# A minibinder against a bacterial DUF559 domain-containing protein

An arginine stands out from one helix of this site, offering a charged tip and a long, packable stem beside a patch of alanine, leucine and isoleucine. The target was a bacterial DUF559 domain-containing protein, possibly one domain of it, and the binder had 64 residues. All structures and changes in binding were computed, and none was checked by experiment.

Target sequence: MRYRRIRGTTPEIEAAARRLRANLTPAEATLWEALKGKQLDGFKFRCQHPVEQFILDFYCPSYKLVVEIDGEIHRDRQEYDQARTEKLETLGYRVIRFSNDEVIHNLGDVLERIRAQLRSP

Starting binder: MEELKKELKKVLEEGKKKSEEEGKALIMKFYRENLFFVSKEDRKEFAKLFLKALDEIEEYFKSQ

Here is the predicted structure of the unmutated complex.
């Protein structure tokens, strides 16, 4: 019922999500080109998917798998990543993270590691 | 919320030292990553700040 409409509930949040989808980073675009259209073993991925207080870089609904590309390191980056991951896991999501460099320079390995997550429920 | 405003200003200034695309990417990543810490009551304001920062960096590079 209500949670079928949890993505961006105000005009401002919807506008923010649209700006994100229109302006993927090179790493995000590279990974999205490989995931879109069910290209990875037939699994559907969404990009810039809003849920609760998050906008997820990539999301596979069938496995509740969240794939995130990390940006440059913020001072509190490690604690932030831990807290974000813990919150998402509490909500039932599984999270895997990659650096920009991994996606740009080692895409094949990135895809295999994502595929491994999809094999293990 | 005040800490996020300060950090967003830093990200915006850093982006001005790069290209328009790189600056926008920094702002967008900041928004995605920090939305986790924003209360429901503040999400609308945070989205407005994000949109304003994007507009500002676009305007900055037009004036260059």
């Amino acid at each position: 019922m209500r949670y079928r409409r949890i993505r961006g509930t105000t005009p401002e949040i919807e506008a923010a999500a649209r700006r994100l989808r229109a302006n993927l980073t090179p790493a995000e675009a590279t990974l999205w080109e490989a995931l879109k259209g069910k290209q990875l073993d037939g699994f559907k991925f969404r990009c810039q998917h809003p849920v609760e207080q998050f906008i997820l870089d990539f999301y596979c609904p069938s496995y509740k798998l969240v794939v995130e590309i990390d940006g440059e390191i913020h001072r509190d980056r490690q604690e932030y990543d831990q807290a974000r991951t813990e919150k998402l896991e509490t909500l039932g999501y599984r999270v895997i993270r990659f650096s920009n460099d991994e996606v740009i320079h080692n895409l094949g390995d990135v895809l295999e590691r994502i595929r491994a997550q999809l094999r293990s429920p | 919320m005040e800490e996020l405003k300060k950090e967003l200003k830093k990200v915006l200034e850093e982006g001005k030292k790069k290209s328009e695309e790189e600056g926008k990417a920094l702002i967008m990543k900041f928004y995605r990553e920090n939305l986790f810490f924003v209360s429901k009551e503040d999400r609308k304001e945070f989205a407005k700040l994000f949109l304003k920062a994007l507009d500002e960096i676009e305007e900055y590079f037009k004036s260059q």

Each variant was built on and compared with the template, meaning the best design up to that point. All substitutions were in the binder.

## The central patch and the binder loop

For R32Y+F36I, predicted binding to the target was lower. Arg32, in binder helix 2, had rested on target Leu20 and formed salt bridges with Glu28 and Asp57. Phe36, in the following loop, had lain against target Phe54, Tyr80, Ala83, Arg84 and Lys87. The variant could not be placed reliably, so either the lost charge or the smaller, branched loop residue could have been responsible.

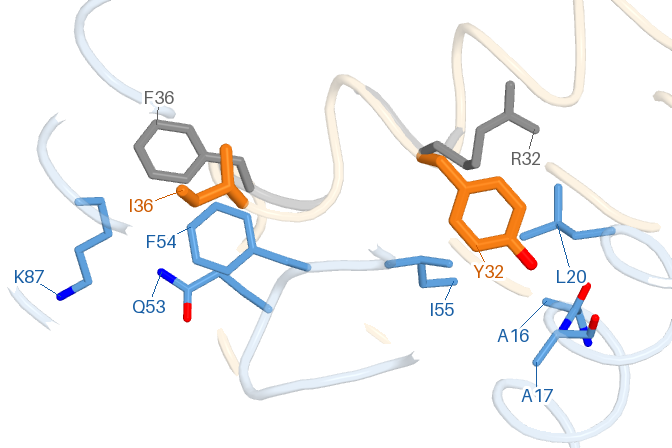
R32Y+F36I laid onto the template's pose, with old side chains gray, new ones orange and target residues, including Leu20, Phe54 and Lys87, blue. In every panel, a dashed line is a polar contact in that particular model; the discussion ignores those that don't recur across predictions.

F50L was predicted to be unfavorable. Phe50, in binder helix 3, had covered target Ala16 and Leu20. No dependable complex emerged with leucine, which is also hydrophobic but may have been too small to span the patch.

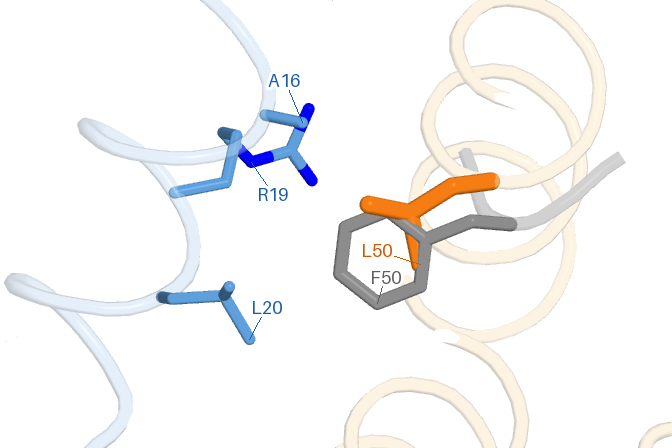
F50L beside target Ala16, Arg19 and Leu20.

The F50E variant was expected to bind less tightly than the template. Its position on the target was also uncertain. Glutamate probably suited the nonpolar surface of target Ala16 and Leu20 poorly, since burying a carboxylate means stripping away its water.

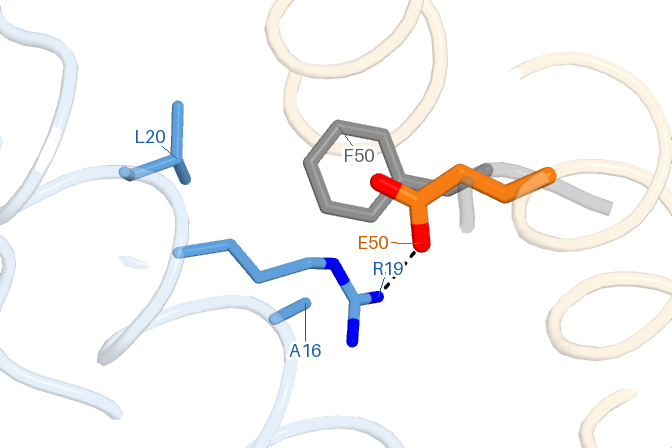
F50E with target Ala16, Arg19 and Leu20.

With L35I, modelled binding fell. Leu35, in the binder loop, had nestled against target Gln53 and Ile55. Isoleucine has the same size but branches closer to the backbone, so shape may have mattered, although there was no reliable model to show how.

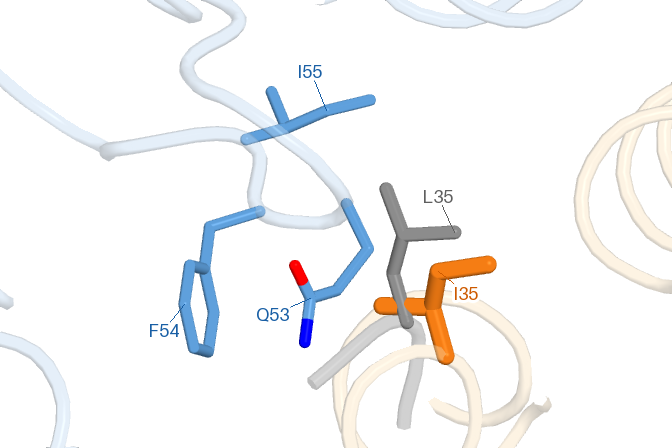
L35I near target Gln53, Phe54 and Ile55.

## The target surface from Glu12 to Asn23

K24Q+E58K was computed to work against binding. Lys24 in binder helix 2 had hydrogen-bonded to target Asn23, and Glu58 in helix 3 had paired with target Arg19. Repulsion between the new lysine and that arginine was plausible, but the binding mode was unresolved and neither substitution was tested alone.

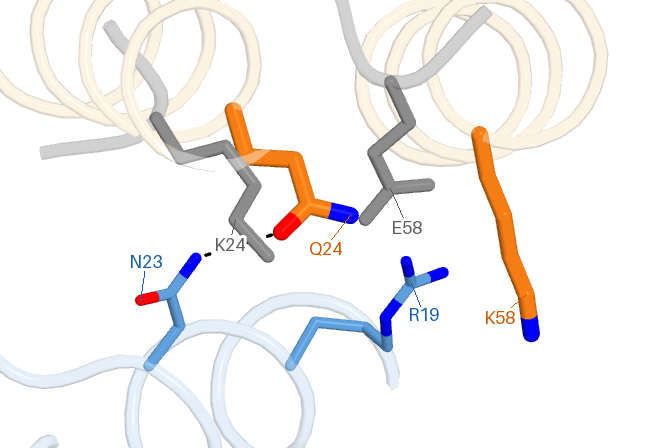
K24Q+E58K with target Arg19 and Asn23.

The D55E variant was predicted to bind about as tightly as the template and was not kept. Asp55 in helix 3 had formed a salt bridge with target Arg19, which the longer glutamate only grazed. Elsewhere, binder Arg32 gained a backbone hydrogen bond with target Tyr80, perhaps offsetting the loss.

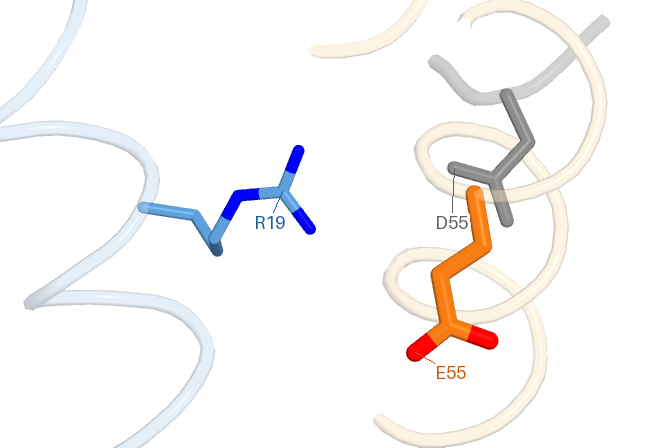
D55E next to target Arg19.

For L51A, computed binding was lower. Leu51 in helix 3 had sat on target Ala15. The variant had no convincing placement, but a lone methyl group presumably could not reach across to so small a partner.

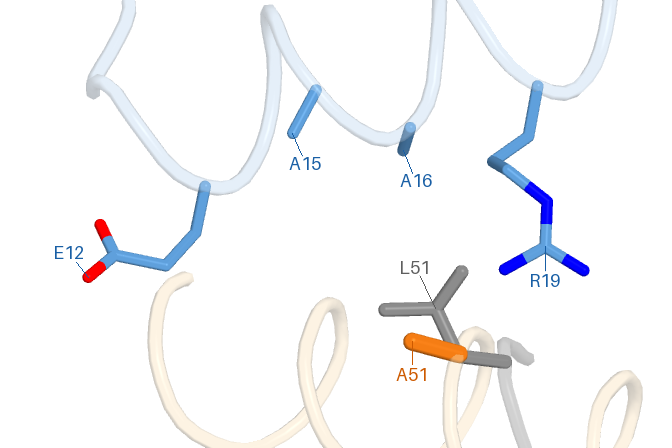
L51A facing target Glu12, Ala15, Ala16 and Arg19.

A47M was unfavorable in the prediction. Ala47 in helix 3 had fitted against target Glu12 and Ile13. Methionine gave no trustworthy complex, possibly because the two helices approached too closely to admit a long side chain.

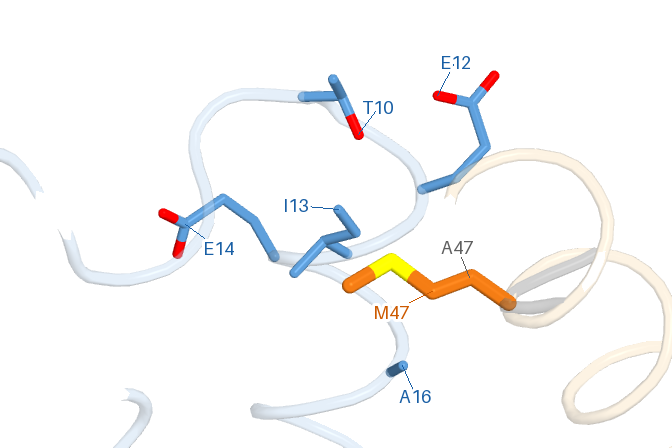
A47M laid onto the template's pose near target Thr10, Glu12, Ile13 and Ala16.

The L51D variant was expected to hold the target less tightly, so the starting design remained the template. The new contacts could not be established. Like alanine, aspartate removed the hydrophobic bulk that had met target Ala15, the likeliest common cause.

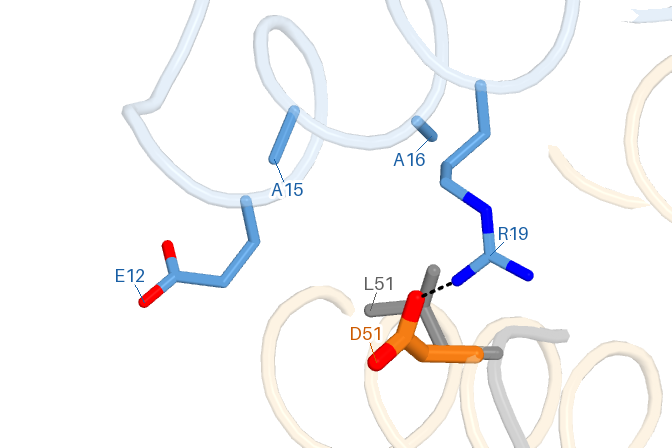
L51D with target Glu12, Ala15, Ala16 and Arg19.

## Around target Tyr80 and Leu20

For E33D+K48R, predicted binding held steady, and the template was unchanged. In helix 2, Asp33 kept the salt bridge that Glu33 had made with target Arg77, and both it and Arg32 gained backbone hydrogen bonds with target Tyr80. In helix 3, Arg48 formed a salt bridge with target Glu12, where Lys48 had only made contact. Binder Lys29, however, came near the like-charged Arg77, which may have cancelled these gains.

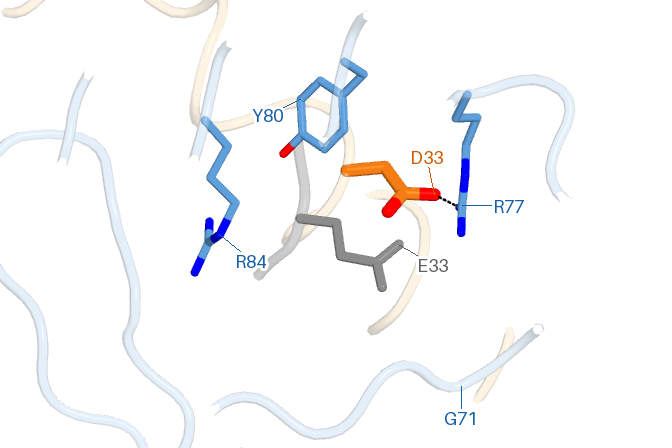
E33D among target Gly71, Arg77, Tyr80 and Arg84.

F36M was predicted to be strongly favorable and became the template. Methionine kept the loop's contacts with target Phe54, Tyr80, Ala83 and Arg84 but gave up Lys87, while binder Leu51 gained packing against target Arg19. A flexible hydrophobic chain may have let the binder settle better than the rigid ring had, though the contacts alone did not explain so large a change.

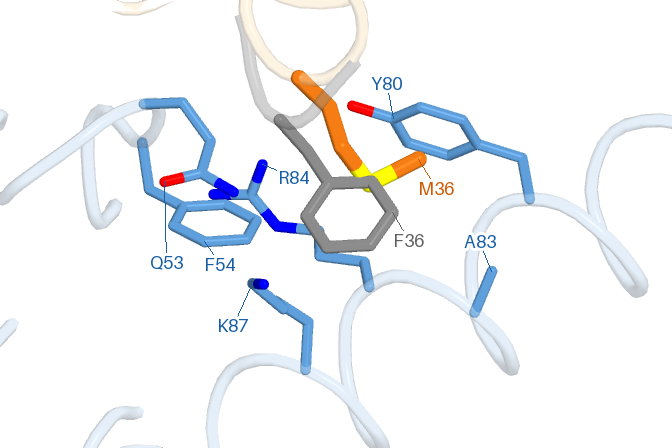
F36M with target Phe54, Tyr80, Ala83, Arg84 and Lys87.

The M28T variant was modelled to bind far less tightly than this template. Met28 in helix 2 had reached both Leu20 and Asn23 of the target, whereas the short threonine met only Leu20. Binder Glu33 also traded its salt bridge with target Arg77 for packing and a hydrogen bond with His74. Threonine's shorter reach and weaker preference for helices may both have contributed.

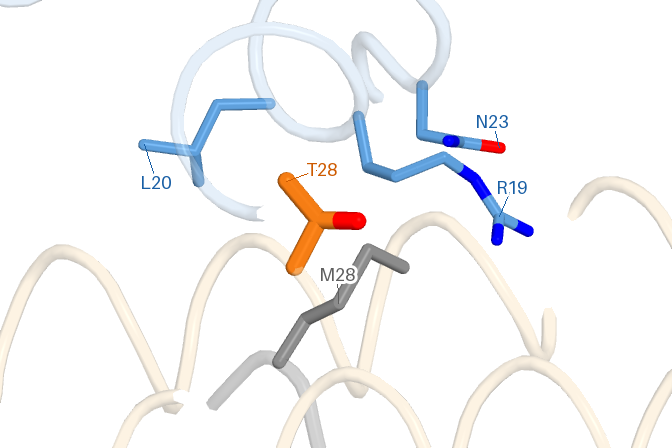
M28T near target Arg19, Leu20 and Asn23.

With V38Y, expected binding dropped. Neither valine nor tyrosine at this loop position touched the target consistently, and binder Arg43 lost a hydrogen bond to target Gln53. The ring seemed to disturb its surroundings without finding a partner.

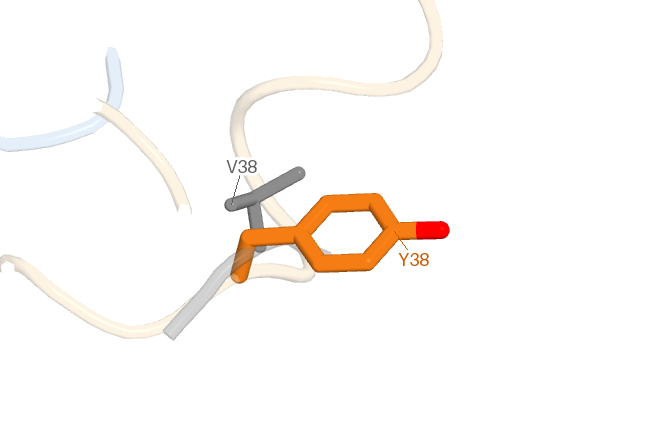
V38Y, with no target residue near enough to be drawn.

F50M was computed to be strongly unfavorable. Methionine still touched target Ala16 but lost the contact that phenylalanine had made with Leu20. Together with leucine and glutamate, this suggested that position 50 needed the breadth of a ring.

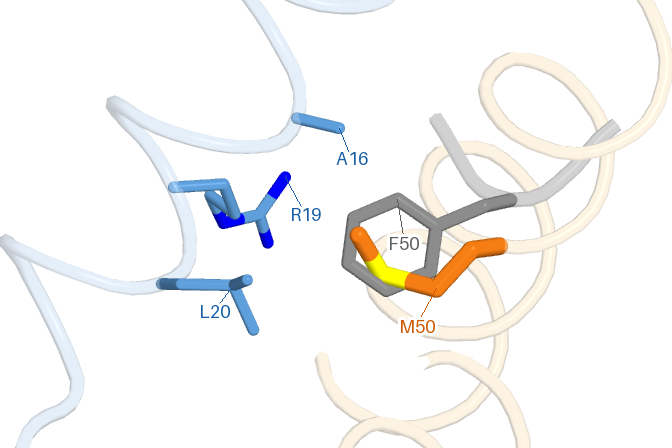
F50M beside target Ala16, Arg19 and Leu20.

## Around target Gln53 and Arg77

The V38Y+R43A variant was predicted to bind more tightly and became the template. Arg43 in helix 3 had formed a salt bridge with target Glu52 and had both hydrogen-bonded to and leaned on Gln53. Alanine kept only the packing. Where Val38 had made no lasting contact, Tyr38 now lay against target Tyr80 and Ala83 and made a backbone hydrogen bond with Gln53.

The binder also shifted on the target. Its Met28 reached target Arg19, and its Arg32 hydrogen-bonded to the Leu20 backbone. In exchange, the binder lost its hydrogen bond from Lys24 to target Asn23 and its salt bridges to Asp57 and Arg77, and Lys24 moved near the like-charged Arg19. Since V38Y alone had done worse, removing the arginine probably made room for the ring or allowed the shift. R43A was not tested by itself.

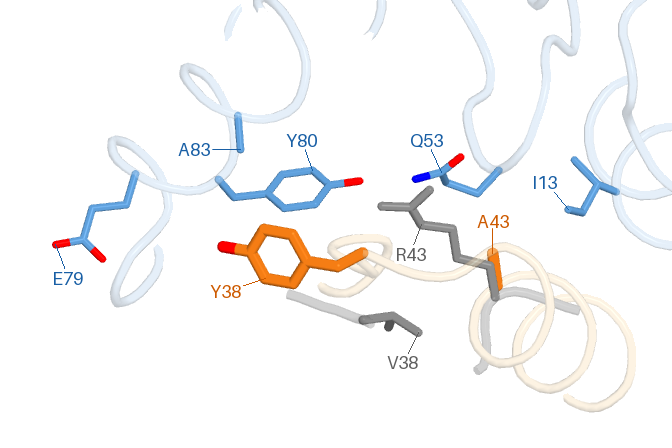
V38Y+R43A near target Gln53, Tyr80 and Ala83, with the old binder laid onto the new pose.

For A25V+E33K, predicted binding was much lower. In helix 2, Ala25 had only brushed target Asn23, and valine made no stable contact. Glu33 had been at the edge of target Arg77, with which Lys33 made a backbone hydrogen bond. Binder Phe37 lost its backbone hydrogen bond with target Tyr80, and Lys40 lost its packing and salt bridge with target Glu52. Either a positive charge near Arg77 or a branched residue in the helix could have unsettled the interface.

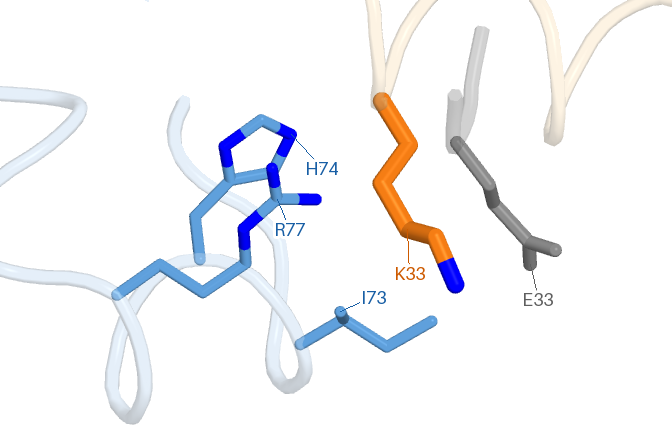
E33K near target Ile73, His74 and Arg77.

## The resulting design

The best design carried F36M+V38Y+R43A. It was predicted to bind far better than the starting binder, and its interface was modelled with confidence.

Final binder: MEELKKELKKVLEEGKKKSEEEGKALIMKFYRENLMFYSKEDAKEFAKLFLKALDEIEEYFKSQ

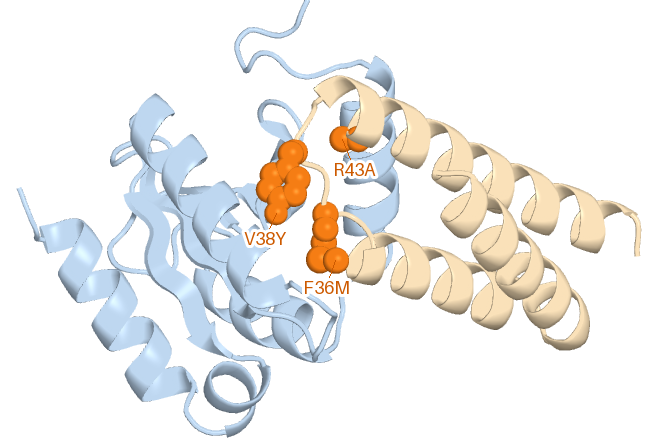
The whole final complex, with the target pale blue, the binder pale orange and side chains that differ from the start as orange spheres.

## What the target wants from a binder

The predictions favored broad hydrophobic cover for the target helix bearing Ala15, Ala16, Arg19 and Leu20. On the binder, that meant phenylalanine at 50, leucine at 51, methionine at 28 and a small alanine at 47. Tyr31 and Arg32 also covered target Leu20, though neither was tested alone. Toward target Ile55, Tyr80 and Ala83, the preferred loop had leucine at 35, flexible methionine at 36 and tyrosine at 38, the last only together with alanine at 43.

At the rim, binder Asp55 and Glu58 met target Arg19, Arg32 met target Glu28, and Lys40 met target Glu52. Substitutions that kept the same charge made little predicted difference.

The models argued against shrinking or charging positions 50 and 51, replacing the ring at 50 with methionine, shortening 28, enlarging 47 or using isoleucine at 35. Lysine facing target Arg19 or Arg77 also looked best avoided, although that evidence came only from paired substitutions.